# Mutating a nanobody against a DUF1272 protein

The target was a DUF1272 domain-containing protein from Pseudomonadota: MRTPRPIPSPAQEIPMLALRPGCECCDRDLPPDSTEARICTYECTFCADCVENKLHGICPNCGGELVKRPRRPAAMLARHPASTERIHHPERCRNAA

The starting nanobody, numbered sequentially along its chain, was: QVQLVESGGRLVQTGGSLRLSCAASGDTSSIIEMGWFRQAPGKEREFVAAIYSLYGTTYYADSVAGRFTISRDNAKNTVALQMNSLKPEDTAIYYCAADAVLSIYDYEIYWGQGTQVTVSS

Here is the predicted structure of the unmutated complex.
């Protein structure tokens, strides 16, 4: 017999990825179902093209790795929508010479 | 605070080789990238080569690719630039640079004093 899962209290925030809507380098759209989004441990968000061509796999804001962002299943996305906070900081995104 | 000290710049003949060194001191654990820029007389400062701390990934300006090699000694906080097949066009003041991140979105760029490289024909 399985025990029921606890229901989070109303005051408790569930930690989850924000799923930010845009690339910080080029401002390209990165909707929650995109396979092109990459994130660092702080969830700074970039598209695959900028990661390859401008960032070389390294987050310019923390110095850590950039990995493929997991996609939230559609049913869970309906309950916990993606962030609408759009961040664009192109000054840290240097083109290779 | 990070301090950078370059060394190794001198006069060399065309086709020669030279090794530059940059020693970092201070809060070196905050450095995420080190590299080299150069400035020739009458020209703007241009990127040469860089190396990342996390994985040692390197990248180069097209004008030096295949001739220059950047490397890092993490134990000594030293970055080196091996310059081979030198040309008169490589004549410049070479600057070491370090990109340091203190916290998310809180960064500082540090520069060395520069070292003169002169390539004679």
């Amino acid at each position: 017999m399985r025990t029921p899962r606890p229901i989070p209290s109303p005051a408790q925030e569930i930690p989850m990825l924000a799923l930010r809507p845009g690339c910080e380098c080029c401002d390209r759209d990165l909707p929650p179902d995109s396979t092109e989004a990459r994130i660092c441990t702080y969830e700074c968000t970039f598209c695959a093209d900028c990661v390859e061509n401008k960032l070389h796999g390294i987050c310019p804001n923390c110095g850590g790795e950039l990995v493929k962002r997991p996609r939230r299943p559609a049913a869970m996305l309906a309950r916990h929508p993606a962030s609408t906070e759009r961040i664009h900081h192109p000054e840290r995104c240097r083109n290779a010479a | 605070q990070v301090q950078l000290v370059e060394s190794g710049g001198r006069l060399v003949q065309t086709g020669g080789s030279l090794r530059l060194s940059c020693a970092a001191s201070g809060d070196t654990s905050s450095i995420i990238e080190m590299g080299w820029f150069r400035q020739a007389p009458g020209k703007e400062r241009e990127f040469v080569a860089a190396i990342y701390s996390l994985y040692g990934t390197t990248y180069y300006a097209d004008s030096v690719a295949g001739r220059f090699t950047i490397s890092r000694d993490n134990a000594k906080n030293t970055v080196a630039l091996q310059m081979n097949s030198l040309k008169p066009e490589d004549t410049a003041i070479y600057y070491c640079a370090a990109d340091a991140v203190l916290s998310i979105y809180d960064y500082e760029i540090y520069w060395g004093q520069g070292t003169q490289v002169t390539v004679s024909s």

The site consisted mostly of target loops. The nanobody's CDR1 and CDR2 lay along the target's H56 to E65 stretch, while CDR3 reached target E24, Y42, C44, N61, H89 and R92. All structures and effects here came from a prediction model, and none was confirmed by experiment.

Each step added mutations to the running best and was compared with it. Mutations always refer to the nanobody.

## Step 1

Y52M+T57S+Y59E was predicted to destabilize the complex greatly. In CDR2, Y52 had rested against target H56 and I58, Y59 had met H56, and T57 had only grazed it. The model could not place the variant reliably, perhaps because it lacked both aromatic rings.

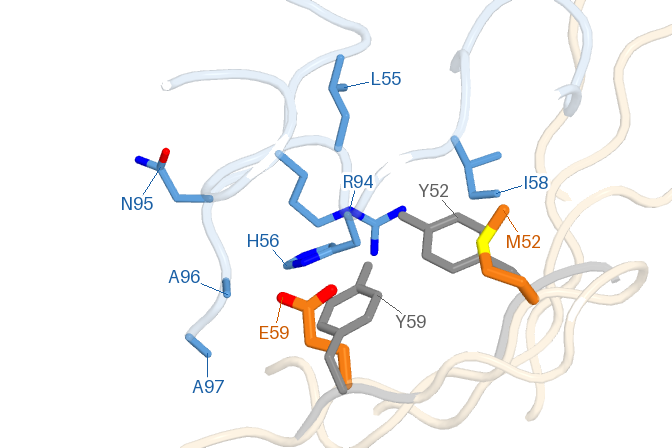
Y59E and Y52M overlaid on the earlier pose near target H56 and I58, with old side chains gray, new ones orange and target residues blue. Throughout, dashed lines are the polar contacts of just the one model drawn; the text follows the consensus of the predictions, so the two can differ.

## Step 2

I32S+D99Q+Y105L was far less likely to bind, by the model, and had no dependable pose. I32 in CDR1 had covered target P60 and G63. In CDR3, D99 had formed a salt bridge with target R92, and Y105 had hydrogen-bonded to target E24. Glutamine lacks the charge and leucine the hydroxyl for those roles.

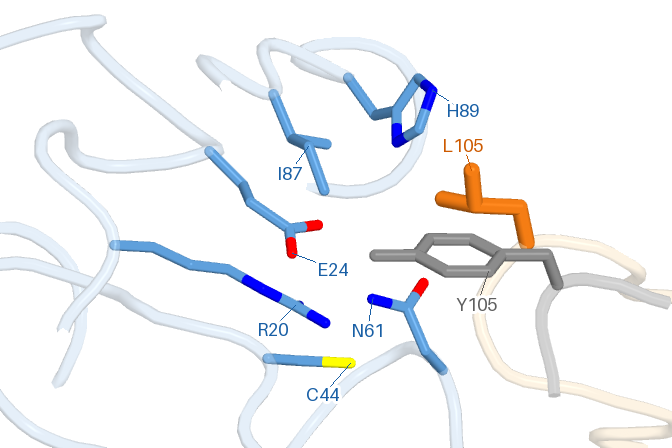
Y105L overlaid on the earlier pose near target E24, C44, N61 and H89.

## Step 3

Y52F+L54V+I104D was predicted to destabilize the complex severely, leaving its pose uncertain. L54 had lain against target I58, G64 and E65, and I104 against target Y42, C44 and N61. Burying aspartate there could be costly, although the lost hydroxyl at 52 and shorter side chain at 54 may also have mattered.

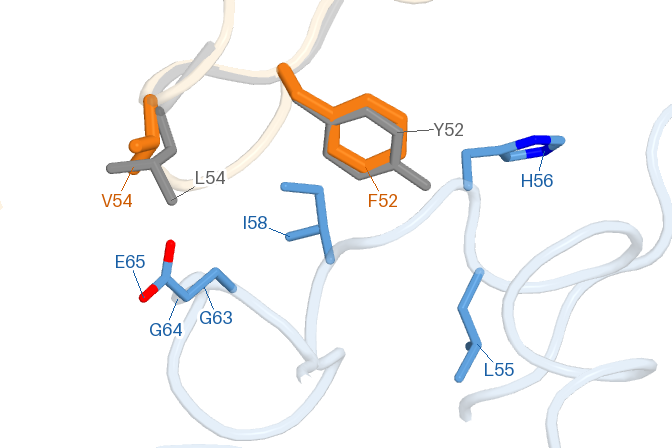
Y52F and L54V overlaid on the earlier pose near target H56, I58 and E65.

## Step 4

I32A+Y52M+V101L was less likely to bind, by the model. Alanine offered less surface to target P60, methionine removed the ring beside target H56 and I58, and leucine added bulk where V101 had met target N61. Without a trustworthy pose, the cause stayed open.

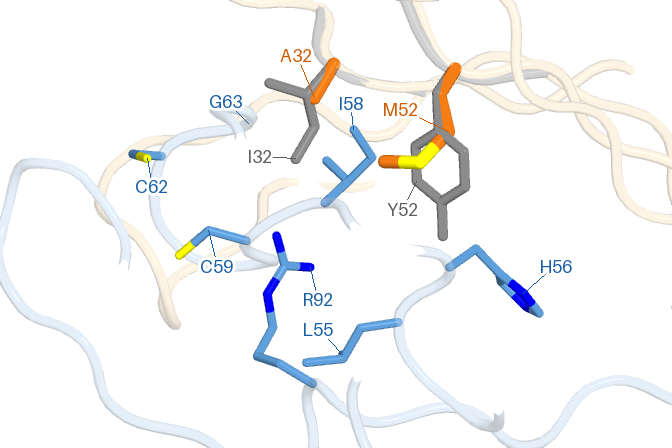
Y52M and I32A overlaid on the earlier pose near target H56, I58 and G63.

## Step 5

Y55K+Y107S was predicted to destabilize the complex strongly, and no convincing pose emerged. Y55 had hydrogen-bonded to target E65, and Y107 had leaned on target R92. Lysine might in principle pair with E65, but any such benefit apparently failed to offset the loss of two rings.

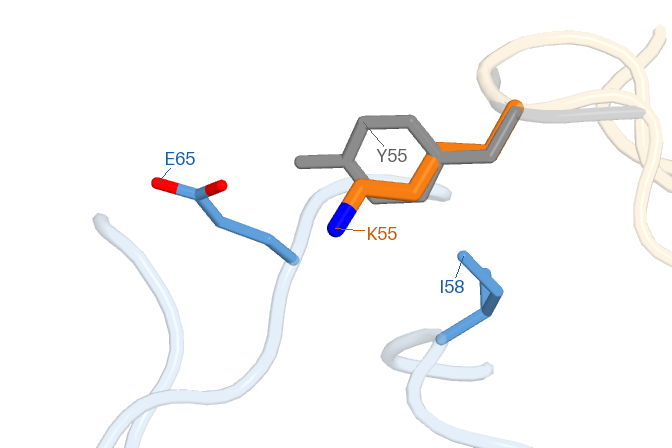
Y55K overlaid on the earlier pose near target I58 and E65.

## Step 6

Y52Q+Y59W+Y105D made binding much less likely, by the model, with no reliable placement. Both tyrosines beside target H56 changed, and aspartate replaced the ring that had contacted target E24, C44, N61 and H89. Repulsion from E24 was one plausible cause.

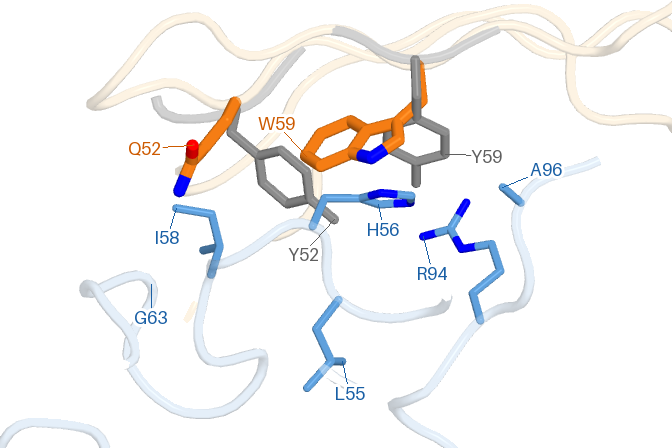
Y59W and Y52Q overlaid on the earlier pose near target H56 and I58.

## Step 7

V101A+I104V+Y107H was predicted to stabilize the complex and became the running best. A101 only brushed target N61, and V104 kept target Y42 while giving up C44 and N61. Where Y107 had simply rested on target R92, H107 contacted both R92 and N61, hydrogen-bonding to R92 and the N61 backbone.

The pose shifted: nanobody I32, Y52 and Y55 gained target C62, G63 and G64 respectively, while Y52 left target H56 and L54 left target I58 and G64. The smaller CDR3 side chains may have allowed this reseating.

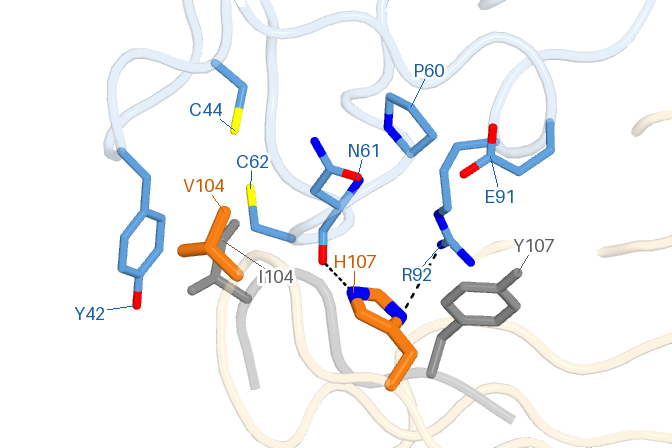
I104V and Y107H near target Y42, N61 and R92.

## Step 8

Y55T+T57N+D99E was far less likely to bind, by the model. T55 kept target I58 but lost G64 and the hydrogen bond to E65, while N57 still met I58. E99 lost the salt bridge to target R92 despite keeping its charge, suggesting that side-chain length mattered. Nanobody Y59 also lost target L55 and H56.

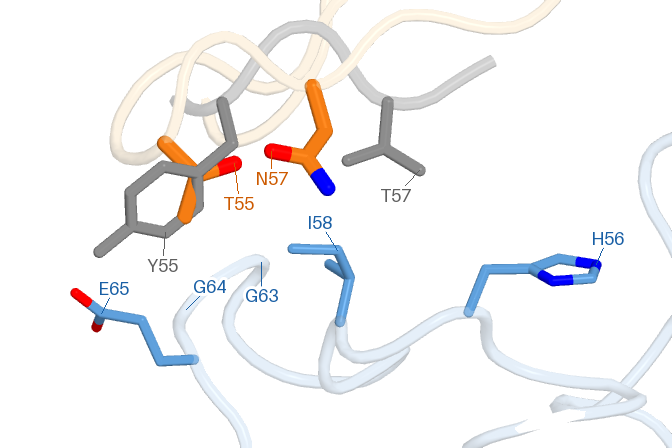
Y55T and T57N near target I58, G64 and E65.

## Step 9

With E33R+T57V+Y59H, the model predicted a more stable complex, and the trio was carried forward. V57 met target I58 as threonine had, but with a fully nonpolar side chain. H59 retained target L55 and H56, trading tyrosine's R94 contact and L55 backbone hydrogen bond for a hydrogen bond to N95. Nanobody Y52 gained target P60, and the T58 backbone bonded to target H56.

These gains may have outweighed apparent costs: R33 gave up glutamate's salt bridge with target R94 and sat near the like-charged R92, and Y105 lost a hydrogen bond to target R20.

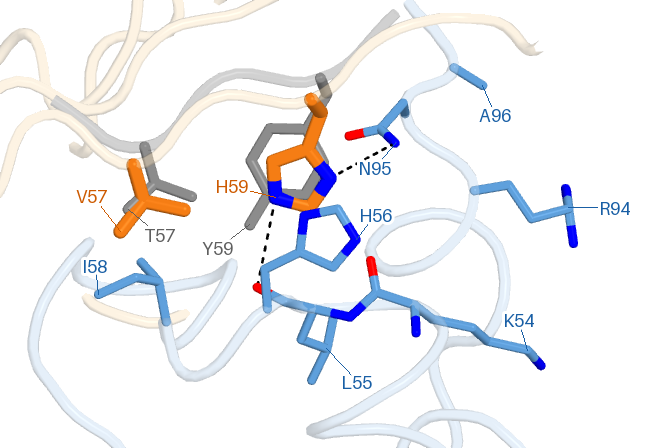
Y59H and T57V near target L55, H56, I58 and N95.

## Step 10

Y52F+H59G was predicted to destabilize the complex substantially. F52 held target I58 but lost P60 and G63, and glycine abandoned histidine's contacts with target L55, H56 and N95. The T58 backbone bond to target H56 also disappeared, suggesting that CDR2 had loosened.

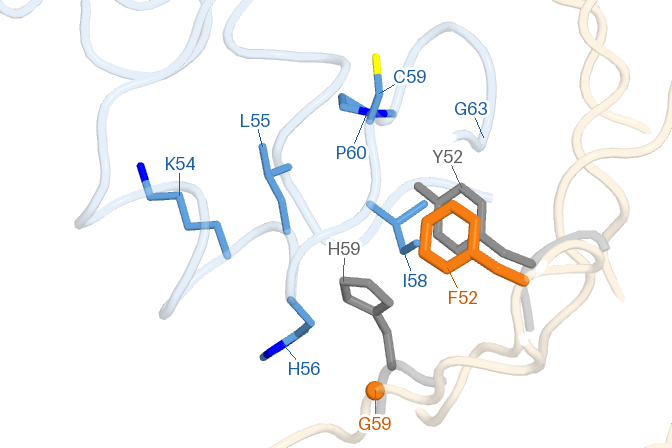
Y52F and H59G near target L55, H56, I58 and P60.

## Step 11

R33E+V104I+H107Y was much less likely to bind, by the model, and could not be placed with confidence. All three restored starting residues. Removing the positive charge near target R92 did not rescue the combination, perhaps because the bulkier CDR3 residues no longer fitted beside target Y42 and N61.

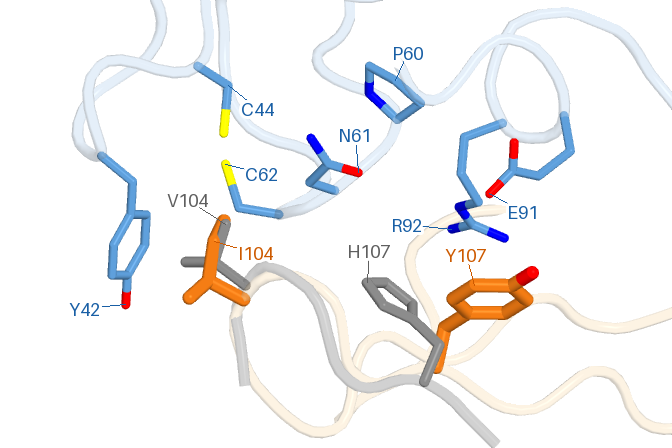
H107Y and V104I near target Y42, N61 and R92.

## Step 12

L54Q+I109V was more likely to bind, by the model, and became the running best. L54 had only skimmed target G63 and G64, and Q54 skimmed G63. CDR3 position 109 had no lasting target contact before or after, and Y55 lost its hydrogen bond to target E65. The contacts did not explain the gain.

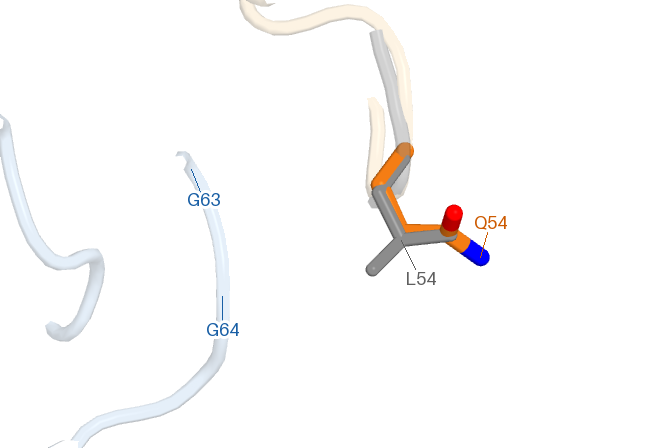
L54Q near target G63 and G64.

## Step 13

I32W+V57Q+H107M was predicted to destabilize the complex greatly, with no dependable pose. Tryptophan may have crowded target C62, and glutamine put a polar group beside target I58. Methionine could not reproduce histidine's hydrogen bonds to target N61 and R92.

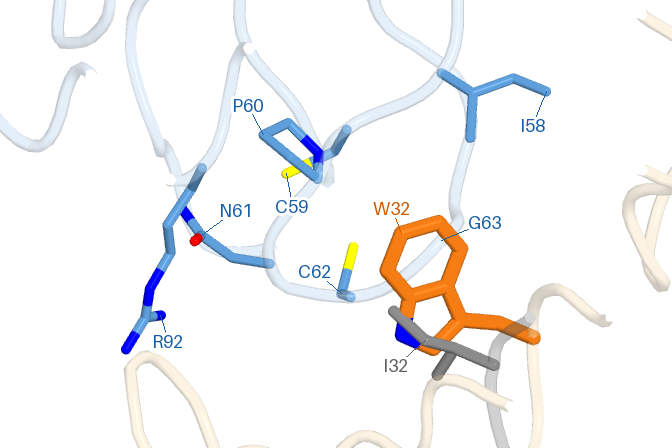
I32W near target P60, C62 and G63.

## Step 14

R33E+Y105H+H107Q left binding far less likely, by the model, and the pose unresolved. Besides reversing the charge near target R92, it altered the CDR3 residues bonded to target E24, N61 and R92. Both replacements there could form hydrogen bonds, but perhaps not with the required geometry.

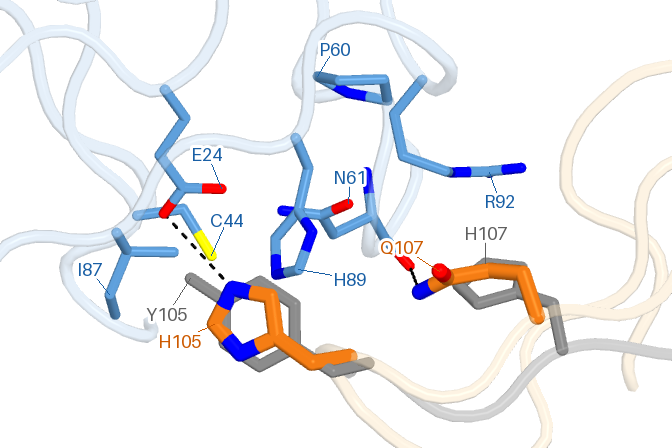
Y105H and H107Q near target E24, N61, H89 and R92.

## Step 15

T58I+D99T+Y105M was predicted to destabilize the complex severely. I58 lost the backbone bond to target H56, and T99 swapped the salt bridge with target R92 for a bond to the A97 backbone. M105 kept target H89 but lost E24, C44, N61 and I87, while H107 lost its bond to target R92. New hydrogen bonds involving nanobody R33, H59 and M105 evidently did not compensate.

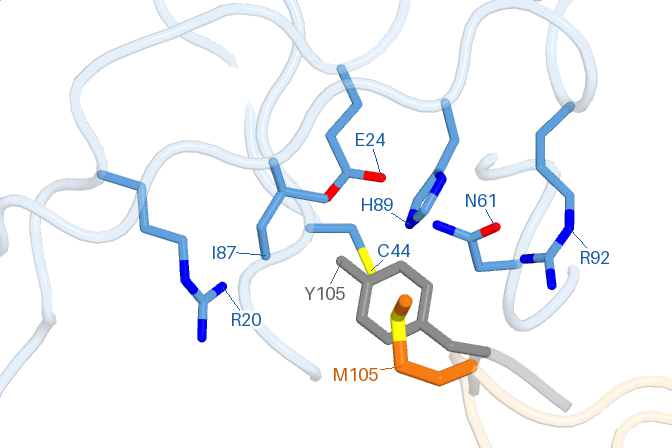
Y105M near target E24, C44, N61 and H89.

## Step 16

Q54W+D99I was far less likely to bind, by the model. W54, like glutamine, merely grazed target G63. I99 lost the salt bridge to target R92, and H107's hydrogen bond to R92 went too, although the Y105 backbone gained one. This suggested that D99 had helped position the arginine.

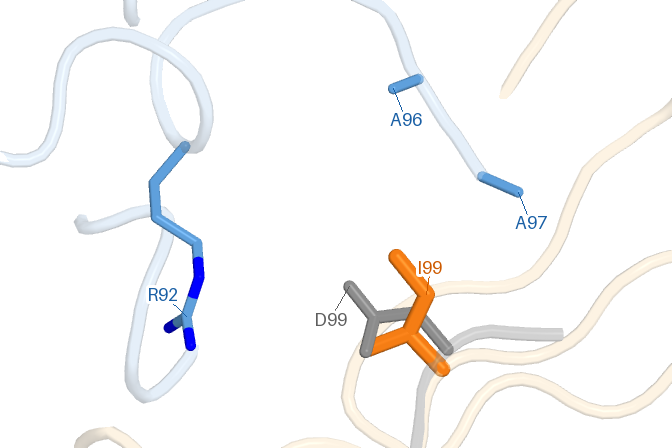
D99I near target R92, A96 and A97.

## Step 17

For I32T+Y52R+V57S, the model predicted a much less stable complex and found no reliable pose. The old side chains had covered target C62, I58, P60 and G63. Their more polar replacements probably suited this largely nonpolar patch poorly.

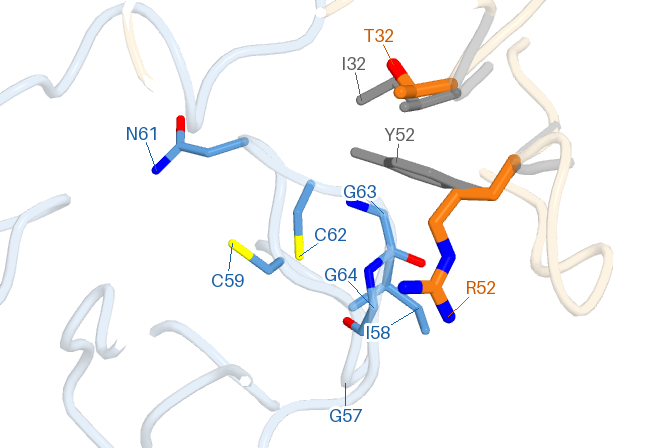
Y52R and I32T overlaid on the earlier pose near target I58, C62 and G63.

## Step 18

R33D+Y55V was predicted to destabilize the complex strongly. D33 removed the like-charge pairing with target R92 but formed no salt bridge, only brushing target A97. V55 kept target I58 and lost G64. Nanobody Y52 also lost target P60 and G63, and T58 its bond to target H56, suggesting a wider disturbance of CDR2.

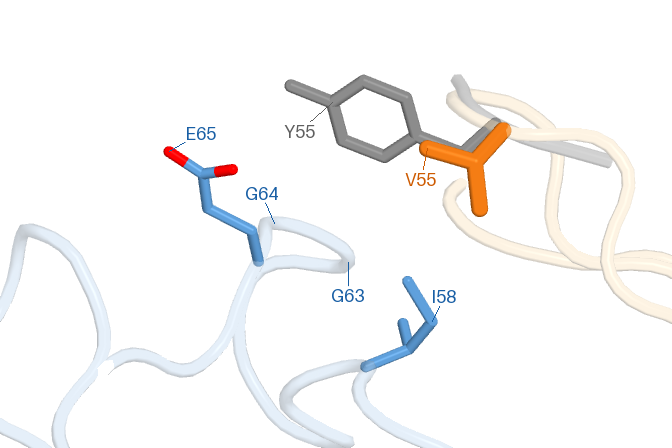
Y55V near target I58, G63 and G64.

## Step 19

Y52N+D99Y+Y105N was much less likely to bind, by the model, and gave no trustworthy pose. It removed the ring against target I58 and P60, the charge paired with target R92, and the ring reaching target E24 and H89. Any of these losses could have contributed.

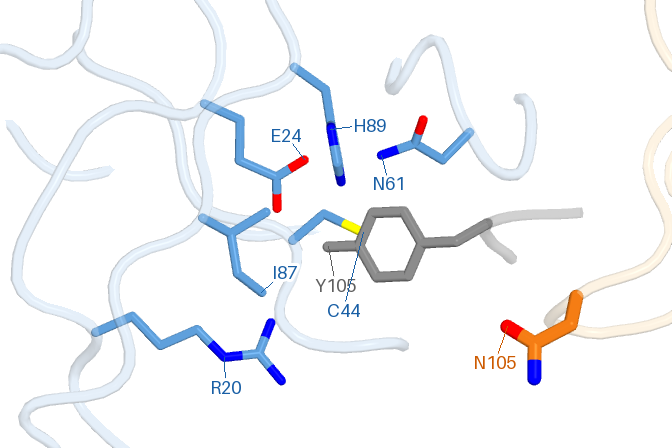
Y105N overlaid on the earlier pose near target E24, N61 and H89.

## What the predictions favored

The best design overall came from step 12 and carried E33R+L54Q+T57V+Y59H+V101A+I104V+Y107H+I109V. By the model, it was far more likely to bind than the start, with moderate confidence in its interface.

Its sequence was: QVQLVESGGRLVQTGGSLRLSCAASGDTSSIIRMGWFRQAPGKEREFVAAIYSQYGVTHYADSVAGRFTISRDNAKNTVALQMNSLKPEDTAIYYCAADAALSVYDHEVYWGQGTQVTVSS

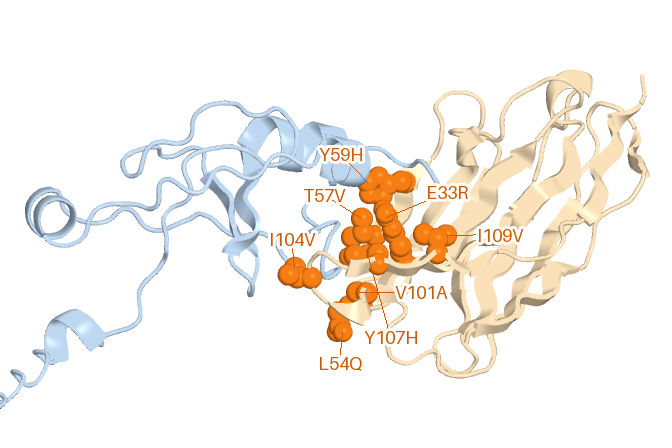
The final complex, with the target pale blue, the nanobody pale orange and side chains that differ from the start as orange spheres.

No mutation was tested alone, so these preferences were inferred from combinations. In CDR3, the predictions favored aspartate at 99 to pair with target R92, tyrosine at 105 to bond to target E24 and cover C44, N61, I87 and H89, and histidine at 107 to bridge target N61 and R92. Compact nonpolar residues suited 101 and 104.

Along the target's I58 to G64 loop, they favored nonpolar and aromatic cover from nanobody I32, Y52, Y55 and V57. Nanobody T58 and H59 added hydrogen bonds to target H56 and N95, while framework F37, F47 and W111, never varied, met the target's tail from N95 to A97. The roles of R33, Q54 and V109 remained unexplained.

The changes to avoid, by the model, were replacements of I32, Y52, Y55, D99 or Y105, polar substitutes for V57, and a return to an acid at 33. Even Y52F and D99E appeared only in variants predicted to bind far less well, suggesting that this target demanded exact shape and reach as well as suitable chemistry.